# Editing a minibinder against pseudouridine-5'-monophosphatase

The target is pseudouridine-5'-monophosphatase from Schistosoma, possibly just one domain of it.

Target sequence: MIEITHVIFDVDGLILDTESIYTEFTSNFLSEYNLQFDYNIKKLMMGRKPHEAGEILVKHYNLPLSASEFIQRQSKYITPKRWESVQCLPGAEKLILHLASHNIPMALATGCCSYELDQKMRSHQVIMTKVSHSVCSGDDPTVSM

Starting binder: SDDDDEVEELDEPIPEEFIELGDNIYVLQLRFRGNNFAVVIPKAKVEQLDYIPVTFFDKDGEILKKADVPKPKQ

Predicted starting complex, target first:
């Protein structure tokens, strides 16, 4: 019987529905080229590193920019206010509150920097009161991806 | 972690289980320095990795250990 003493959560795609915000950006971006974001391409991009996902998009649609340029545009387009609107994925908050009720220490791990994490979690401070700390790979990763 | 000739088996995180919960989540259970951890990770992210990088910090924010945890076969 294994007793868990600590729980560490990834943030993007586990606690927060950040994929919806990235999809919104990509759809708007492609519309400038009179293109629609194909579901099959979206599926291929899901769960990949940002640069790899950008390569898939640029190659498939034969876009006149690099994956790095696509990512730079994404970073400038998605405003702090838009990140504040991100919703929790179903069950994430309930699970965290449940673990907190059992005094299990929790931490967040993310590939984004601390500034971006602060923006993403601003509307989810109930969760932030329950975790002991967070680690951003942009600063110094813990249990990082 | 140390990368010297000496085998440091006692100072590496030891993966205990890799559990699939529902359609979207993996839970990696590991043991490190007397503590049991559960790392909760999106399934899609794990499927893009060859190994799971883990960094442990002490109470002062200093790096204790960096390790690449192998994924168990499913």
């Amino acid at each position: 019987m294994i007793e868990i003493t600590h729980v560490i959560f990834d943030v993007d795609g586990l606690i927060l529905d950040t994929e919806s915000i990235y999809t919104e950006f990509t759809s708007n971006f492609l519309s400038e080229y009179n293109l629609q974001f194909d579901y099959n391409i979206k599926k291929l991009m899901m769960g990949r590193k940002p640069h790899e996902a950008g390569e898939i998009l640029v190659k498939h649609y034969n876009l006149p920019l690099s994956a790095s340029e696509f990512i730079q545009r994404q970073s400038k387009y998605i405003t702090p206010k838009r990140w504040e609107s991100v919703q929790c994925l179903p069950g994430a908050e309930k699970l965290i509150l449940h673990l907190a009720s059992h005094n299990i220490p929790m931490a967040l791990a993310t590939g984004c920097c601390s500034y971006e994490l602060d923006q993403k979690m601003r509307s989810h401070q109930v969760i932030m009161t329950k975790v002991s700390h967070s680690v951003c790979s942009g600063d110094d990763p813990t249990v990082s991806m | 972690s140390d990368d010297d000739d000496e085998v440091e088996e006692l100072d590496e995180p030891i993966p205990e289980e890799f559990i699939e919960l529902g359609d979207n989540i993996y839970v990696l259970q590991l043991r490190f320095r007397g503590n049991n951890f559960a790392v909760v990770i999106p399934k899609a992210k794990v499927e893009q990795l060859d190994y799971i990088p883990v960094t442990f910090f002490d109470k002062d924010g200093e790096i204790l250990k960096k390790a690449d945890v192998p994924k168990p076969k499913q």

All structures and binding effects described here are inferred by computation rather than observed.

## The binder's strands and second helix

Problem 1. Is the binder edit pair N35->Y/F57->Y predicted to be deleterious to binding?

Solution. Yes, deleterious. In the starting design, binder N35 rests against target H6, and binder F57 against target V135. The variant has no reliable pose, so neither tyrosine can be singled out. The starting design remains the incumbent, the best so far.

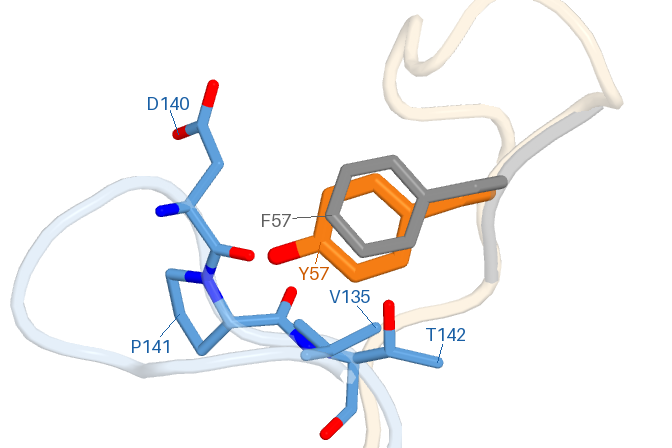
F57->Y is overlaid on the earlier pose near target V135, D140, P141 and T142, with the old side chain gray, the new one orange and target residues blue. Throughout, dashed lines are the polar contacts of just the one model drawn; the text follows the consensus of the predictions, so the two can differ.

Problem 2. If N35->K/V40->I/K45->Y/Q48->G were built, would it be expected to beat the incumbent?

Solution. Probably not; it would fall short. Besides N35, this step alters binder V40, which lies against target F9 and L14, binder K45, which forms a salt bridge with target D10, and binder Q48, which hydrogen-bonds to target R48. Tyrosine lacks lysine's charge and glycine has no side chain, so both polar links are plausible casualties, but the variant's pose is too uncertain to tell.

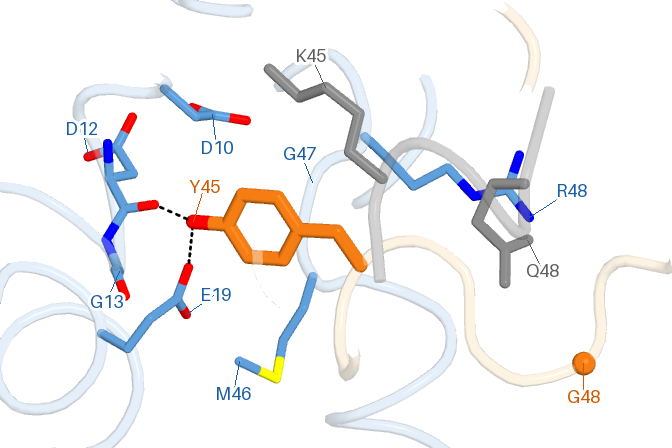
K45->Y/Q48->G is shown near target D10, M46, G47 and R48.

Problem 3. Is N36->H/F57->Y modelled to bind worse than the incumbent?

Solution. Yes, worse. Binder N36, on strand 2, nestles against target I2, E3 and I4 and hydrogen-bonds with target E3, T5 and H6, largely through backbone atoms. A histidine ring may fit poorly where the small amide sits. However, the variant cannot be placed confidently, and F57->Y could equally be responsible.

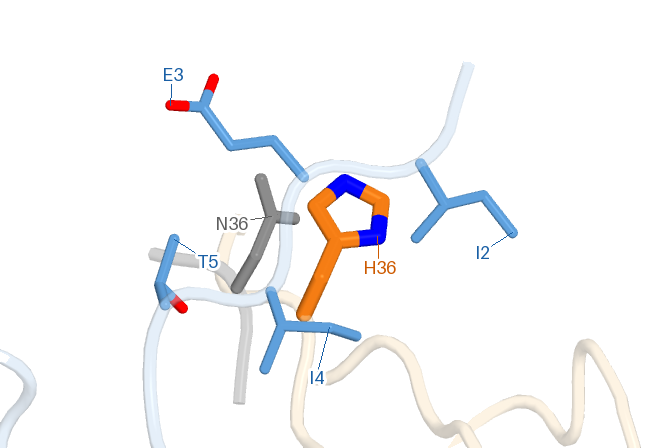
N36->H is shown beside target I2, E3, I4 and T5.

## Around target H6

Problem 4. Classify the predicted effect of F37->L on affinity: enhancing, neutral or detrimental?

Solution. Enhancing. On binder strand 2, leucine leans on target H6 just as phenylalanine does. The differences lie elsewhere: binder L10 and E12 reach target I2, and binder E17 reaches target H98, while binder V39 and T55 let go of target V143 and T142. The benefit may come from this resettling, since the local contact does not explain it. F37->L is carried forward.

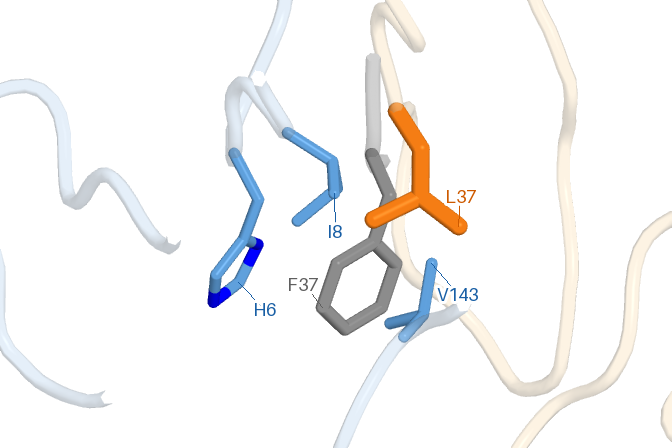
F37->L is shown with target H6, I8 and V143.

Problem 5. Is L37->Y/V39->T/I41->L/Q48->V expected to harm binding?

Solution. No; it is predicted to be advantageous. Binder Y37 keeps the contact with target H6, T39 only grazes target I8 where valine packs against it, and L41, like isoleucine, just brushes target D10 and L14. Binder position 48 trades target L44 for G47.

The pose also shifts. Binder E16, T55 and F57 gain target I2, V135 and H6, respectively, and the contacts gained in step 4 disappear. No single edit can take the credit, and all four join the incumbent.

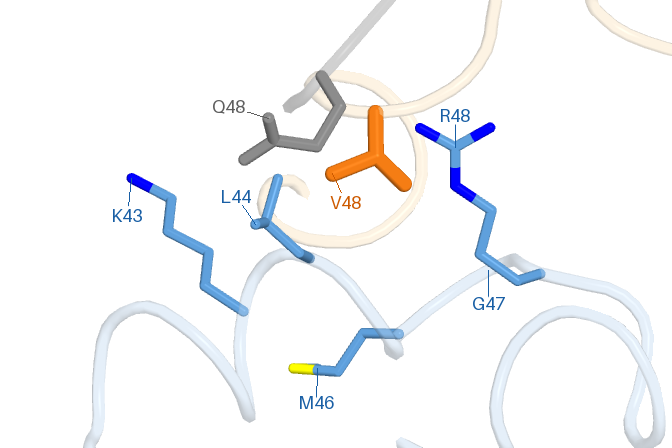
Q48->V is shown near target L44, M46, G47 and R48.

Problem 6. Would F57->Y alone be expected to outperform the incumbent?

Solution. Probably not; it would fall far short. Binder F57, on strand 3, now occupies a pocket lined by target H6, I8, P105, M106, A107 and H133. Tyrosine keeps I8, A107 and H133 and touches V135, but loses the rest. The pocket probably has little room or polar compensation for a hydroxyl. This edit may also have contributed in steps 1 and 3.

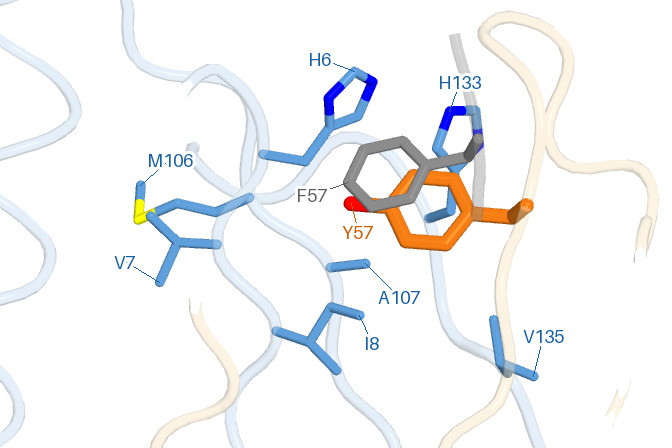
F57->Y is shown among target H6, I8, A107, H133 and V135.

Problem 7. Is Y37->F/F57->D a weaker predicted binder than the incumbent?

Solution. Yes, far weaker, and no dependable pose emerges. Binder position 37, against target H6, merely returns to its starting residue. Position 57 swaps a large nonpolar ring for a short, charged group that is costly to bury. Given step 6, aspartate is the likelier cause, although the pair does not prove it.

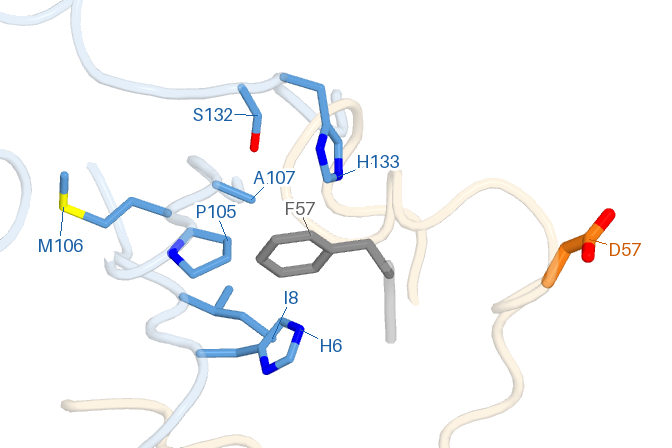
F57->D is overlaid on the earlier pose among target H6, I8, P105, A107 and H133.

## The loop after strand 3 and the end of strand 2

Problem 8. Is the computed effect of D58->P on affinity enhancing, neutral or detrimental?

Solution. Strongly detrimental. Binder D58, in the loop just after F57, only skims target H6, and proline makes no lasting contact. The pose moves: binder Y37 meets target I8, binder L64 meets target H133, and binder E16 leaves target I2. With so little direct contact to lose, proline's rigid backbone is a plausible cause, perhaps by distorting the loop beside the pocket.

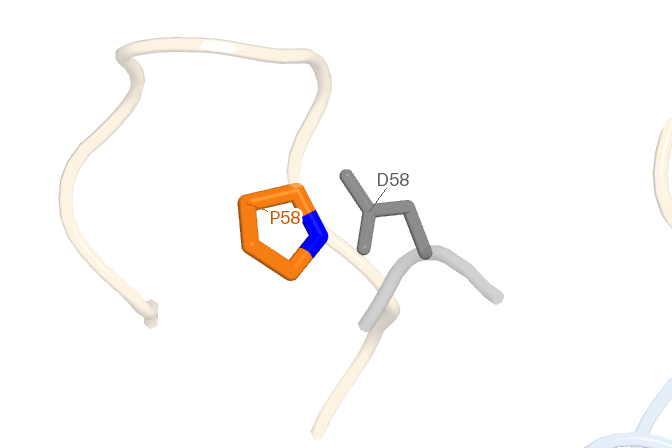
D58->P is shown with the old binder overlaid on the new pose and no target residue near enough to draw.

Problem 9. Is P42->K/K59->V predicted to be deleterious?

Solution. Yes, severely. Binder P42 fits against target D10, G13 and L14, whereas binder K59 has only a glancing contact with target H6 and P105. The variant has no trustworthy pose. Replacing a compact ring with a long, flexible lysine seems the greater disturbance, but the two edits are not separated.

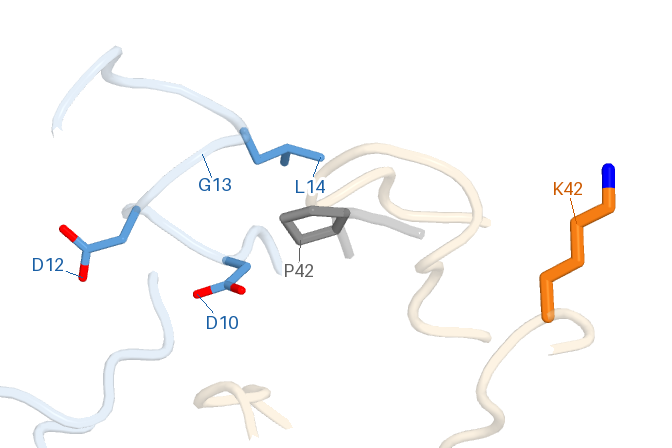
P42->K is overlaid on the earlier pose beside target D10, D12, G13 and L14.

Problem 10. Assuming V40->G were built, should we expect it to bind better than the incumbent?

Solution. Probably not; it would trail by a wide margin. Binder V40 pairs its backbone with target I8 and D10 while its side chain covers target F9 and L14. Glycine can still form backbone hydrogen bonds, but it offers no nonpolar side chain and favors strands poorly. Either loss could explain why the model finds no convincing pose.

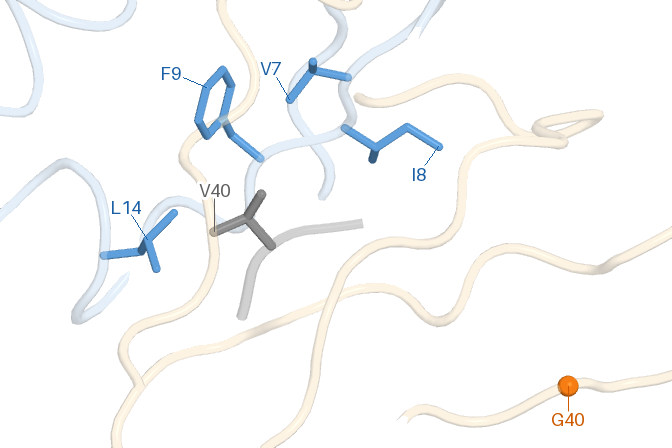
V40->G is overlaid on the earlier pose next to target V7, I8, F9 and L14.

Problem 11. Is D58->S modelled to bind worse than the incumbent?

Solution. No, better. Serine, like aspartate, only skims target H6. Elsewhere, binder L41 settles against target D10, and binder E16 leaves target I2. These small changes do not clearly explain the gain. Serine removes a charge without imposing proline's rigidity, which may suit this loop. D58->S is carried forward.

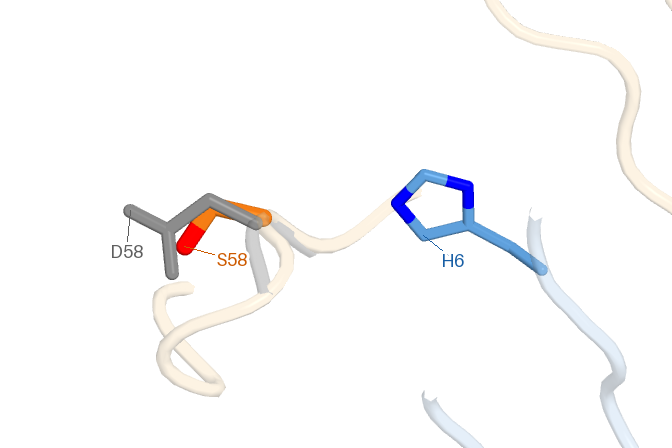
D58->S is shown beside target H6.

## The helices and the flanks of the interface

Problem 12. Classify the predicted effect of E17->D/E20->D/K45->E/V46->L: enhancing, neutral or detrimental?

Solution. Detrimental, by a large margin. On binder helix 1, E17 rests on target L95 and E20 forms a salt bridge with target K94. The shorter aspartates hold neither contact. On binder helix 2, K45->E keeps the contact with target G47 but replaces the salt bridge to target D10 with two negative charges close together. Binder position 46 has no stable contact either way. Lost reach and charge repulsion probably both matter, in unknown proportions.

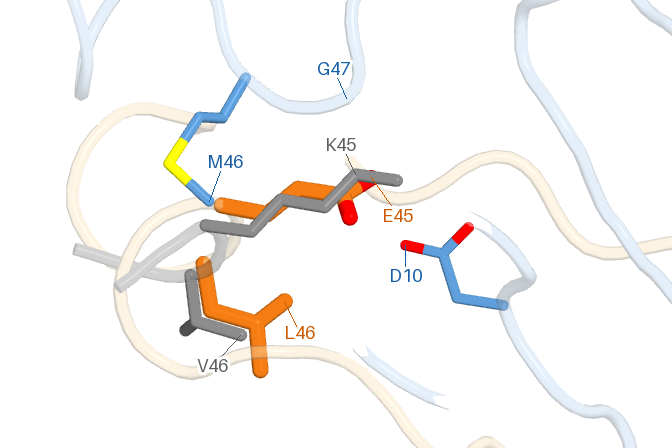
K45->E/V46->L is shown near target D10, M46 and G47.

Problem 13. Is E9->V/I19->L expected to weaken binding?

Solution. No; the prediction is an improvement. Neither binder position 9, in a loop, nor 19, in helix 1, holds a steady contact with the target before or after, so contacts do not explain the result. Leucine generally favors helices more than isoleucine does, but any such contribution is conjecture. Both edits enter the incumbent.

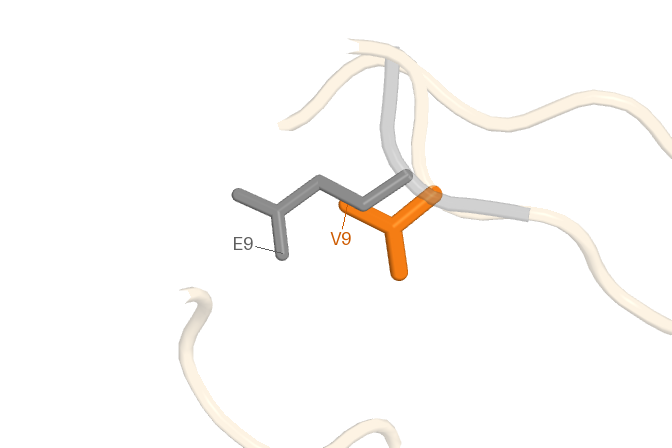
E9->V is shown with no target residue near enough to draw.

Problem 14. Would Q29->V be expected to beat the incumbent?

Solution. Probably not; they would be about even. At this position on binder strand 1, glutamine and valine both rest against target I4. A more hydrophobic side chain apparently adds little here, and the incumbent keeps Q29.

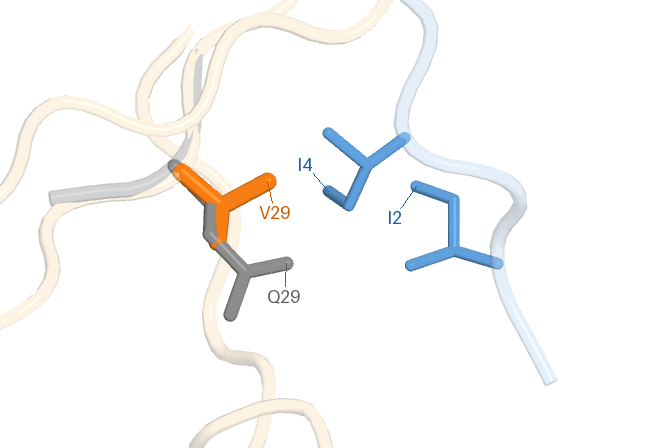
Q29->V is shown near target I2 and I4.

Problem 15. Is Y37->H/P42->L worse than the incumbent in predicted binding?

Solution. Yes, much worse. The edits alter both ends of binder strand 2, where Y37 meets target H6 and P42 meets target D10, G13 and L14. The variant's pose is unresolved. As in step 9, a longer residue replaces proline, which suggests a tight fit there, though histidine may share the blame.

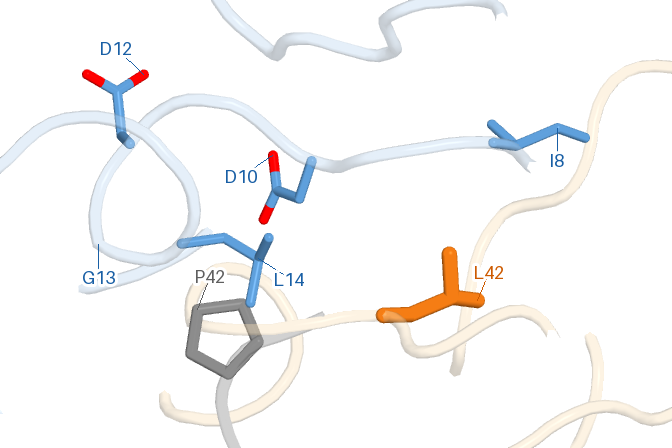
P42->L is overlaid on the earlier pose near target D10, G13 and L14.

Problem 16. Is the computed effect of Q29->P/K71->R on affinity enhancing, neutral or detrimental?

Solution. Neutral. Binder P29 gives up the contact with target I4 and only brushes target I2. Binder position 71, in a loop, has no lasting contact as lysine or arginine. Together with step 14, this suggests that position 29 contributes little. The incumbent stands.

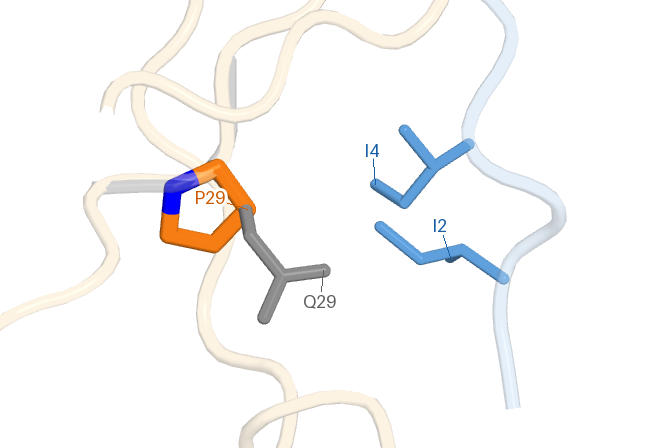
Q29->P is shown near target I2 and I4.

## The whole interface

The best design is the incumbent from step 13, carrying E9->V/I19->L/F37->Y/V39->T/I41->L/Q48->V/D58->S. It is predicted to bind far better than the starting design, with a confidently modelled interface.

Final binder: SDDDDEVEVLDEPIPEEFLELGDNIYVLQLRFRGNNYATVLPKAKVEVLDYIPVTFFSKDGEILKKADVPKPKQ

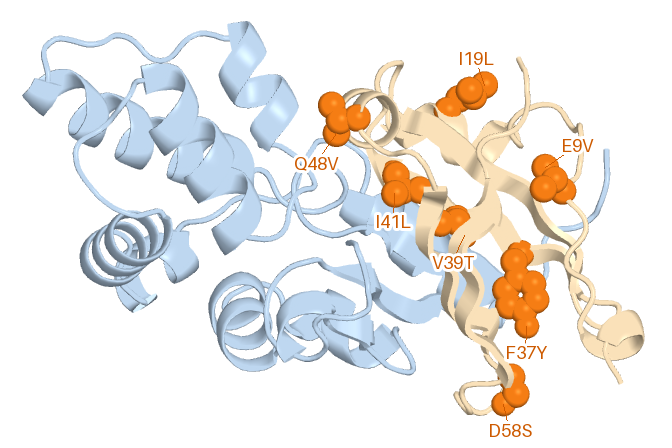
The final complex has the target in pale blue, the binder in pale orange and side chains that differ from the start as orange spheres.

The predictions favor a binder that pairs a strand with the target's own: binder N36, A38 and V40 make backbone hydrogen bonds along target T5, H6, I8 and D10. They favor a nonpolar side chain such as valine at binder position 40, covering target F9 and L14, and phenylalanine at 57, filling the pocket around target I8, A107 and H133. Leucine and tyrosine each appear in improved designs at binder position 37, and small, neutral serine is preferred at 58.

With less certainty, because the edits came in groups, they favor compact proline at binder position 42, a positive side chain at 45 facing target D10, and glutamate's reach at 17 and 20, opposite target L95 and K94. Binder position 29 appears tolerant.

The clearest things to avoid in the binder, according to these predictions, are glycine at 40, tyrosine at 57 and proline at 58. Aspartate at 57, longer side chains at 42 and a negative charge at 45 are also suspect.